The binder covered a surface of the translation elongation factor EFG/EF2 domain-containing protein from Burkholderiales where a partly hydrophobic helix face lay between arginine-bearing strands and a loop carrying a methionine. All structures and binding effects described here were computed, not measured, and could be mistaken.

Target sequence: MMKSVLCLPVRGVGRIVRQSGGLHRYGQVVLIVESAPAELSFSWEVTARQIPELFKDAVYRGVSRSFEPGAMFGSYVSDGLRVRIIDGSYHEQDSNEGSFEIAATLALKDALYMED

Starting minibinder, 63 residues: QIEASGDKKKAKKAAKKLLKAIKNGETLTLSVELPNAGYPMNKTFDSDDEYYVENFIELLDYL

Folding the sequences together gives this model.
Amino acid sequence: MMKSVLCLPVRGVGRIVRQSGGLHRYGQVVLIVESAPAELSFSWEVTARQIPELFKDAVYRGVSRSFEPGAMFGSYVSDGLRVRIIDGSYHEQDSNEGSFEIAATLALKDALYMED
Amino acid sequence: QIEASGDKKKAKKAAKKLLKAIKNGETLTLSVELPNAGYPMNKTFDSDDEYYVENFIELLDYL
């Protein structure tokens, strides 16, 4: 569980694509996790052409909820980490908050869980 | 309490069962262990978490 801490900074990419069941989803998030002095913090380093501002909170939620007790990285000490959102892509009709929340969670997993 | 391990299909069925229960006003703990995907989860959910559980069900397709 603590394996990826050895290699900060790390980069992760998460992408969701779905066109079934009347549900259309698209989102891609690229992030870097790095050491920083202070509690968990975020840096929004994308333009609206990469990820529209209206999805910012969903992206941050996909990352922050993964550090909650009982979640994927809930045993991590998330104080001392900064997550930089550095790239992404969206689709005007298929992208929504759920798409970016999931894409951000996948990106965090890709960055921190590199194993075996 | 609902448990699933080792199989994404079992985890998805468990999460769907959880979703139905919390929609009926129950509070339940879901415990999922997917060692090949590196996704441990042991969280308690209620009706306020319906959106999160729906997203988790979809997330499993990508783990």

The binder's helix 2 set N55, L59 and Y62 against the patch formed by target I16, I102, T105 and L106, while its E58 and D61 paired with target arginines. Binder strand 3 ran beside the target's G70–M72 loop. Each mutant was made from, and compared with, the working design, meaning the best one up to that point.

K43→R + L59→I + D61→E ranked far worse. Binder K43 had formed a salt bridge with target E68, L59 had rested on target T105 and L106, and D61 had paired with target R18. The mutant could not be placed reliably on the target. All three changes preserved charge or hydrophobicity, so side-chain shape or length probably mattered at one or more of these sites.

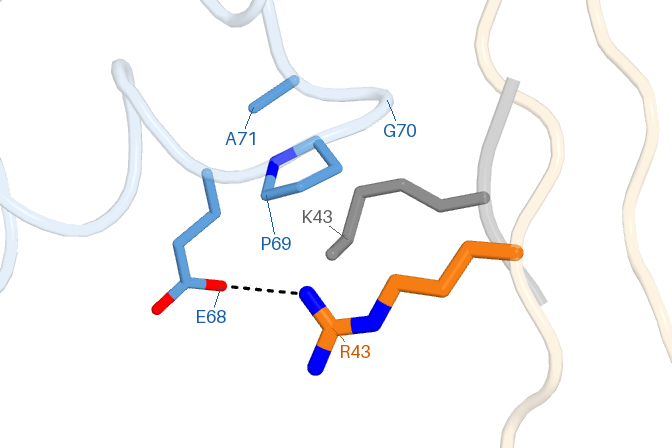
K43→R beside target E68, P69, G70 and A71, with the old side chain gray, the new one orange and target residues blue. Here and below, any dashes link polar atoms that lie close in one sampled model; only those that persist from model to model count as bonds in the text.

Y39→F + Y51→H + L59→H was predicted to diminish binding sharply, and gave no dependable complex. Binder Y39 had lain against target M72, and Y51 had hydrogen-bonded to the backbone of target G98. A polar histidine may have been a poor substitute for leucine against target T105 and L106, though its effect was not isolated.

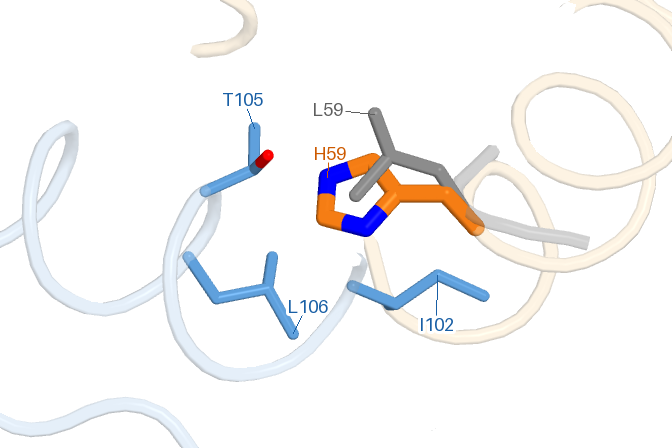
L59→H overlaid on the earlier pose, with target I102, T105 and L106.

Y52→E, in helix 2, was expected to enhance affinity and became the working design. The tyrosine had leaned on target R65, whereas the glutamate only grazed it. Elsewhere, binder Y39 reached target Y113, M41 met target M72 and Y51 hydrogen-bonded to target R61. Binder K43 lost its salt bridge to target E68 but also moved clear of the like-charged R65. An acid near that arginine plausibly helped, as may the rearranged contacts.

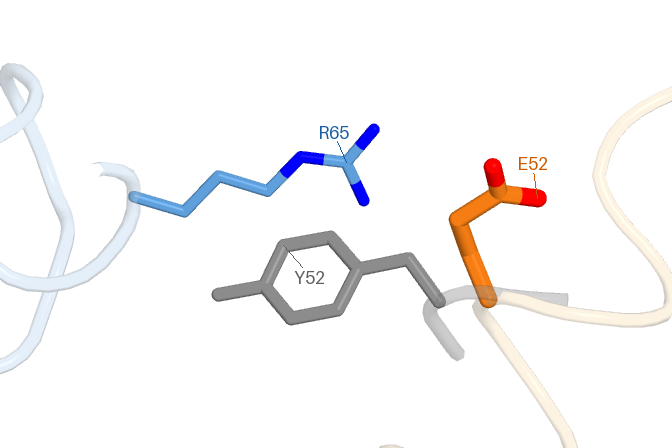
Y52→E beside target R65.

With K43→F + Y51→H + E58→K, computed binding went down steeply, and no trustworthy pose emerged. Binder K43 had only brushed target G70, but Y51 had hydrogen-bonded to target R61 and E101, and E58 had paired with target R18. Putting lysine beside target R18 and R25 probably introduced repulsion, although the other changes could have contributed.

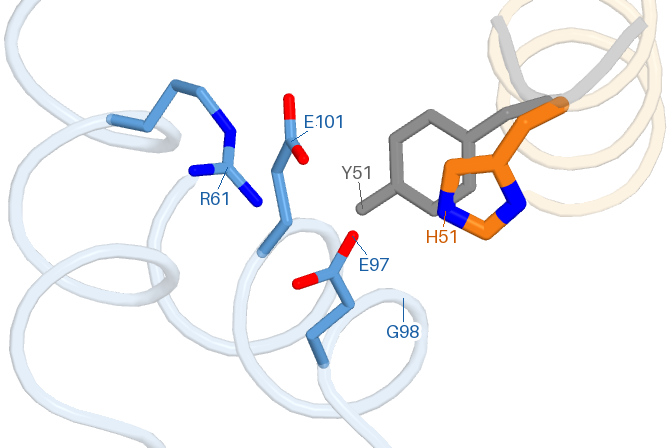
Y51→H overlaid on the earlier pose, with target R61, E97, G98 and E101.

Y39→E + M41→K + N42→D, all in strand 3, came out far behind in the prediction. Binder Y39 and M41 had both contacted target M72, while N42 had shared a backbone hydrogen bond with target G70. The new arrangement was uncertain, but charged groups are costly to strip of water and would be unlikely partners for the methionine.

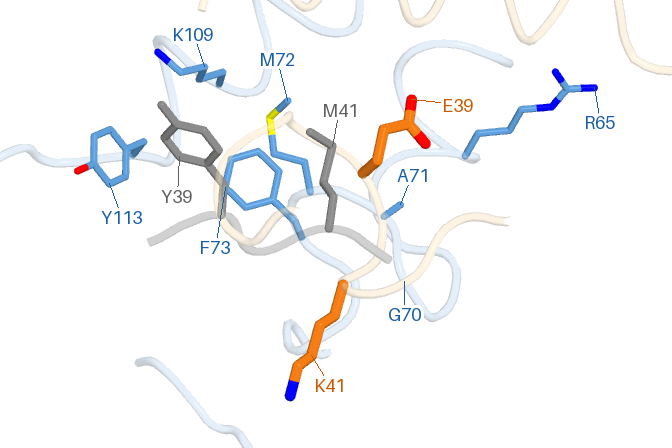
Y39→E + M41→K overlaid on the earlier pose, with target R65, G70, A71, M72, F73, K109 and Y113.

K43→T ranked much worse and left the binder without a convincing placement. In the working design this strand 3 lysine had made only glancing contact with target G70, so the contacts did not explain so large a loss.

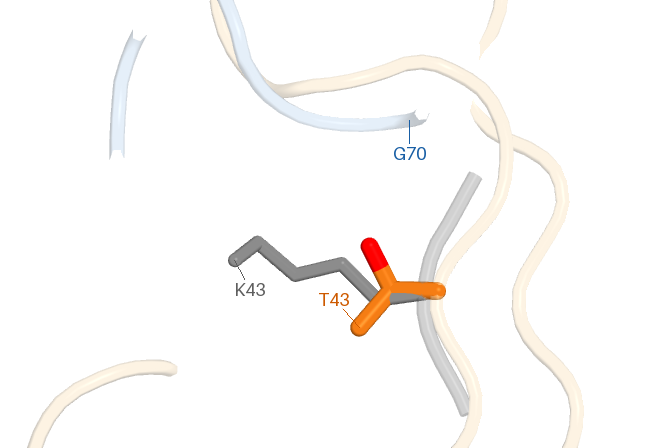
K43→T overlaid on the earlier pose, with target G70.

Y51→Q was expected to reduce affinity greatly. From helix 2, the tyrosine had covered target E97, G98 and E101 and hydrogen-bonded to target R61 and E101. No reliable pose was found for the mutant. Glutamine can also form hydrogen bonds, which suggested that the ring's reach and flat surface mattered here.

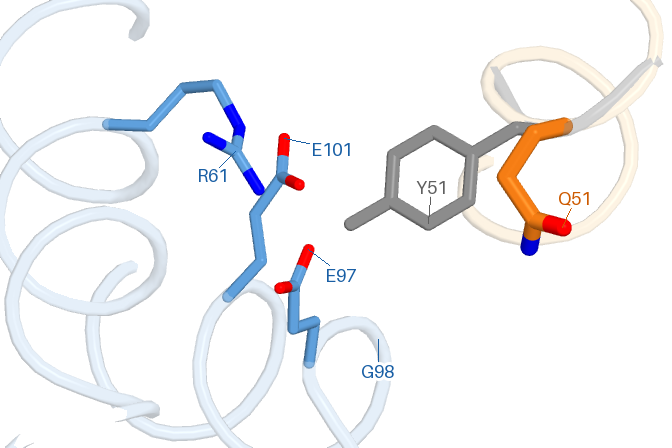
Y51→Q with target R61, E97, G98 and E101.

For E58→G + L59→R, computed binding went far down, with no credible bound structure. Glycine removed the acid that had paired with target R18, and it tends to loosen helices. Arginine put a charge where leucine had met target T105 and L106. Either change could have been enough.

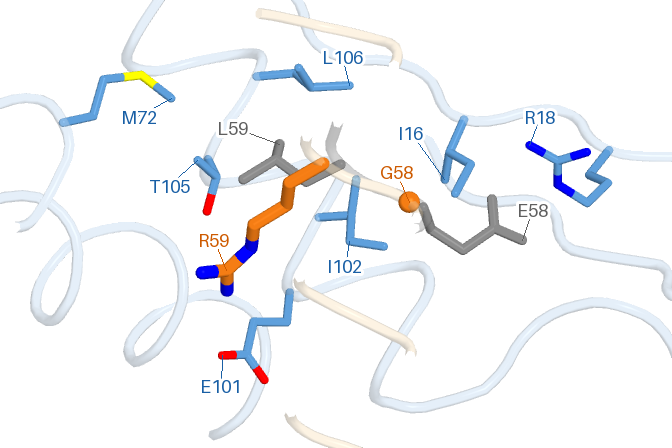
E58→G + L59→R overlaid on the earlier pose, with target I16, R18, M72, E101, I102, T105 and L106.

A37→F + Y39→M + N55→L ranked about level and was not kept. In a binder loop, F37 reached target M72, F73 and Y76, where alanine had held no lasting contact. M39 touched target S75 in place of the tyrosine's partners, M72, K109 and Y113. L55 spread over target G98, E101 and I102, whereas asparagine had met only I102. Binder Y62 also lost its hydrogen bond to the backbone of target V17, so gains and losses may have cancelled.

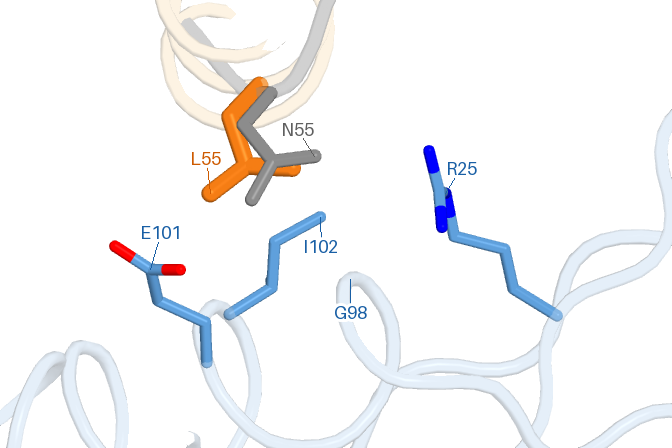
N55→L with target R25, G98, E101 and I102.

Y39→D + K43→L + D61→E was predicted to diminish binding substantially. The binder shifted, and D39 merely skimmed target S75, giving up the ring's contacts with target M72, K109 and Y113. L43 stayed marginal, E61 did not keep the aspartate's salt bridge to target R18, and binder Y51 lost its bond to target R61. The cost was probably shared among these losses.

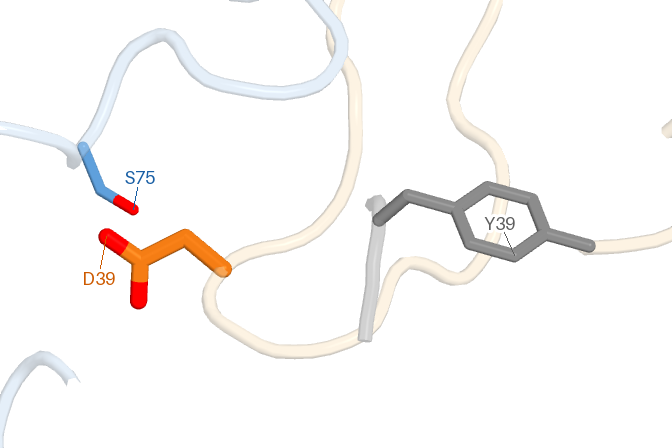
Y39→D beside target S75, with the old binder overlaid on the new pose.

P40→M + M41→Y + L59→D fell far behind in the prediction, and its binding mode was unresolved. Binder P40 had lightly touched the target loop, and M41 had lain on target M72. Aspartate in place of leucine against target T105 and L106 was a likely liability, but could not be separated from the strand changes.

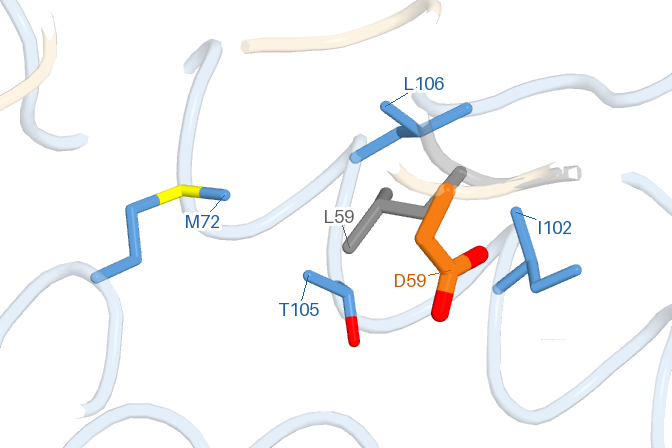
L59→D overlaid on the earlier pose, with target M72, I102, T105 and L106.

Y39→Q + E52→Y ranked worse. Q39 hydrogen-bonded to target A71, M72 and S75 but gave up target K109 and Y113, while Y52 settled back onto target R65. Two contacts that had arrived with E52 disappeared: binder M41 with target M72, and binder Y51 with target R61. Undoing that earlier change may have outweighed the new hydrogen bonds.

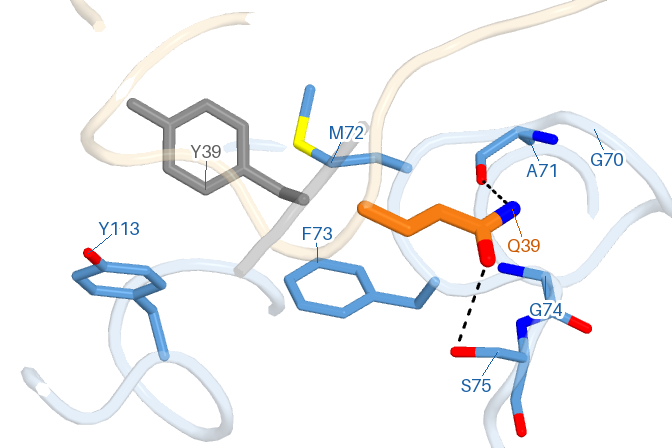
Y39→Q with target G70 through S75 and Y113.

P40→S + N42→H + N55→L was predicted to boost binding greatly and became the working design. Proline lacks a backbone NH and had only brushed the target loop, whereas S40 formed a backbone hydrogen bond with target M72. H42 preserved the one with target G70, and L55 contacted target E101 as well as I102. Binder K43 regained its salt bridge to target E68, although M41 left target M72 and Y51 left target R61. Better backbone pairing and broader nonpolar contact were both plausible causes, but no single change could be credited.

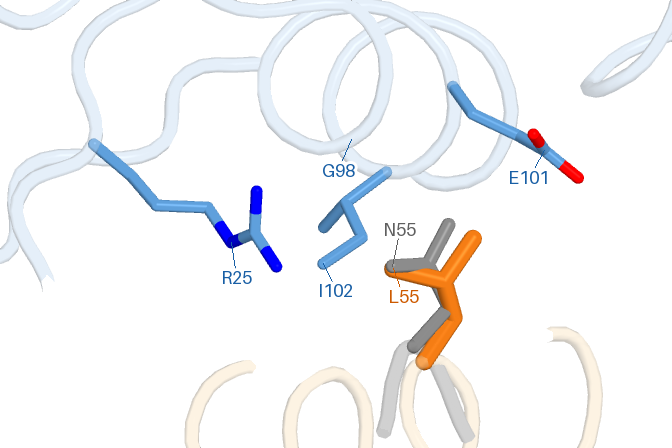
N55→L beside target R25, G98, E101 and I102.

Y39→F + T44→E left computed binding essentially unchanged and was not carried forward. Phenylalanine lay on target M72 as tyrosine had, suggesting that the hydroxyl was dispensable here. Neither residue at binder position 44 engaged the target consistently.

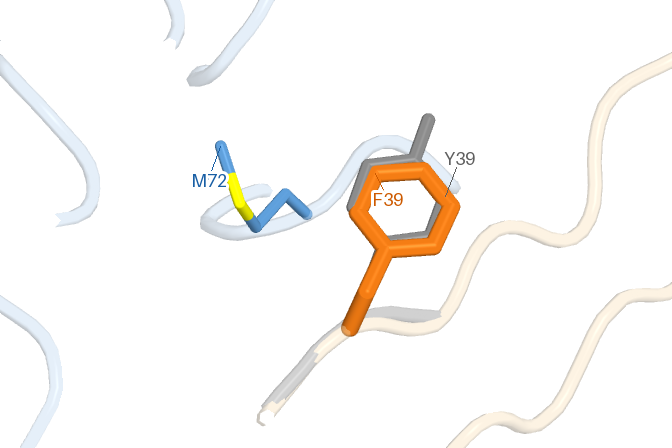
Y39→F beside target M72.

S40→E + E52→Y + I57→M came out roughly even in the prediction, so the working design stayed. E40 lost the backbone bond to target M72, and Y52 still touched target R65 but without the salt bridge that E52 had by then formed. Binder position 57 remained out of contact. Removing E52 also relieved a close approach to the like-charged target E68, which may have offset the losses.

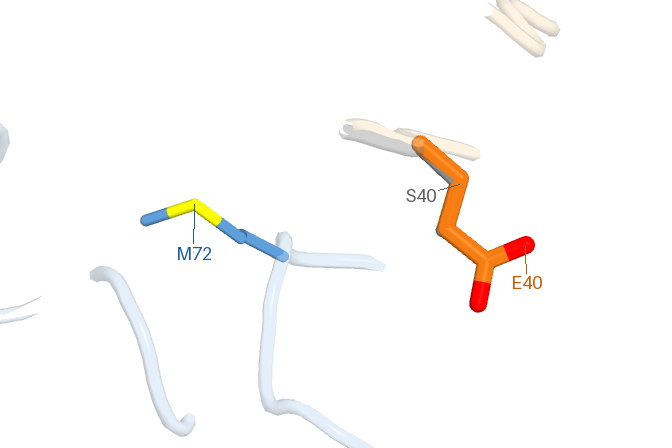
S40→E beside target M72.

N36→K + L60→I came out ahead in the prediction and was kept. Neither binder position, 36 in a loop or 60 in helix 2, held a lasting target contact before or after, so the interface offered no explanation. An effect on the binder's own fold or charge was possible.

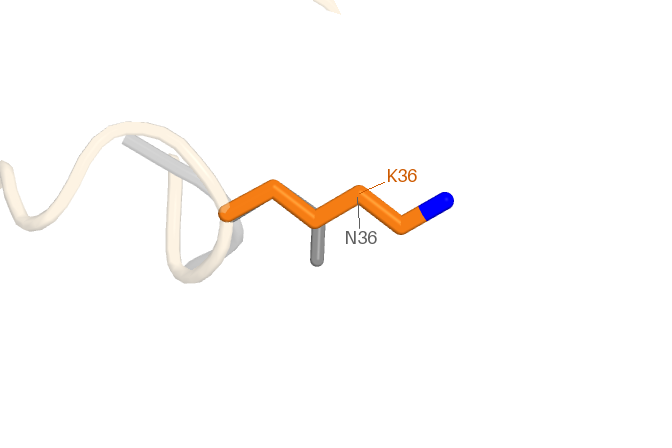
N36→K, with no target residue near enough to be drawn.

That mutant was the best design overall. It carried N36→K + P40→S + N42→H + Y52→E + N55→L + L60→I, ranked far better than the start, and had a confidently predicted interface.

Final sequence: QIEASGDKKKAKKAAKKLLKAIKNGETLTLSVELPKAGYSMHKTFDSDDEYEVELFIELIDYL

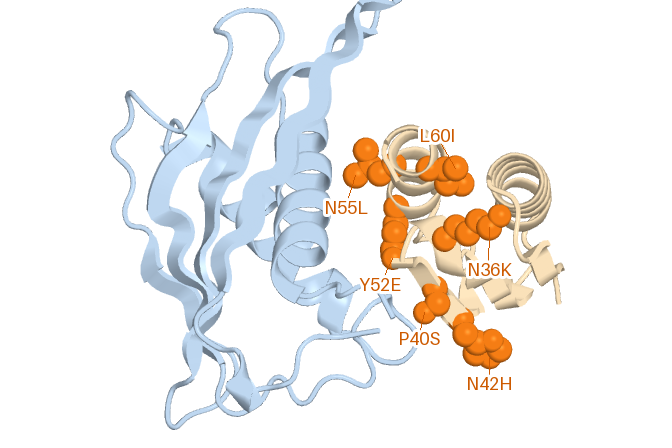
The final complex, with the target pale blue, the binder pale orange and side chains that differ from the start as orange spheres.

The predictions favored a binder helix with nonpolar side chains at its center and acids at its edges. L55, L59 and Y62 covered target I16, I102, T105 and L106, and L63 lay against target K109. E58 paired with target R18 and R25, and E52 with target R65, although tyrosine at 52 was tolerated in one combination. Along strand 3, the favored design offered backbone hydrogen bonds from S40 and H42 to target M72 and G70, an aromatic ring at 39 against target M72, and K43 near target E68.

The clearest changes to avoid were K43→T and Y51→Q, each predicted to be very costly alone, even though Y51 was not among the final design's steady contacts. Every mutant that replaced binder E58, L59 or D61, or put an acid at 39, also ranked far worse, but those changes always came with others, so their individual costs remained uncertain.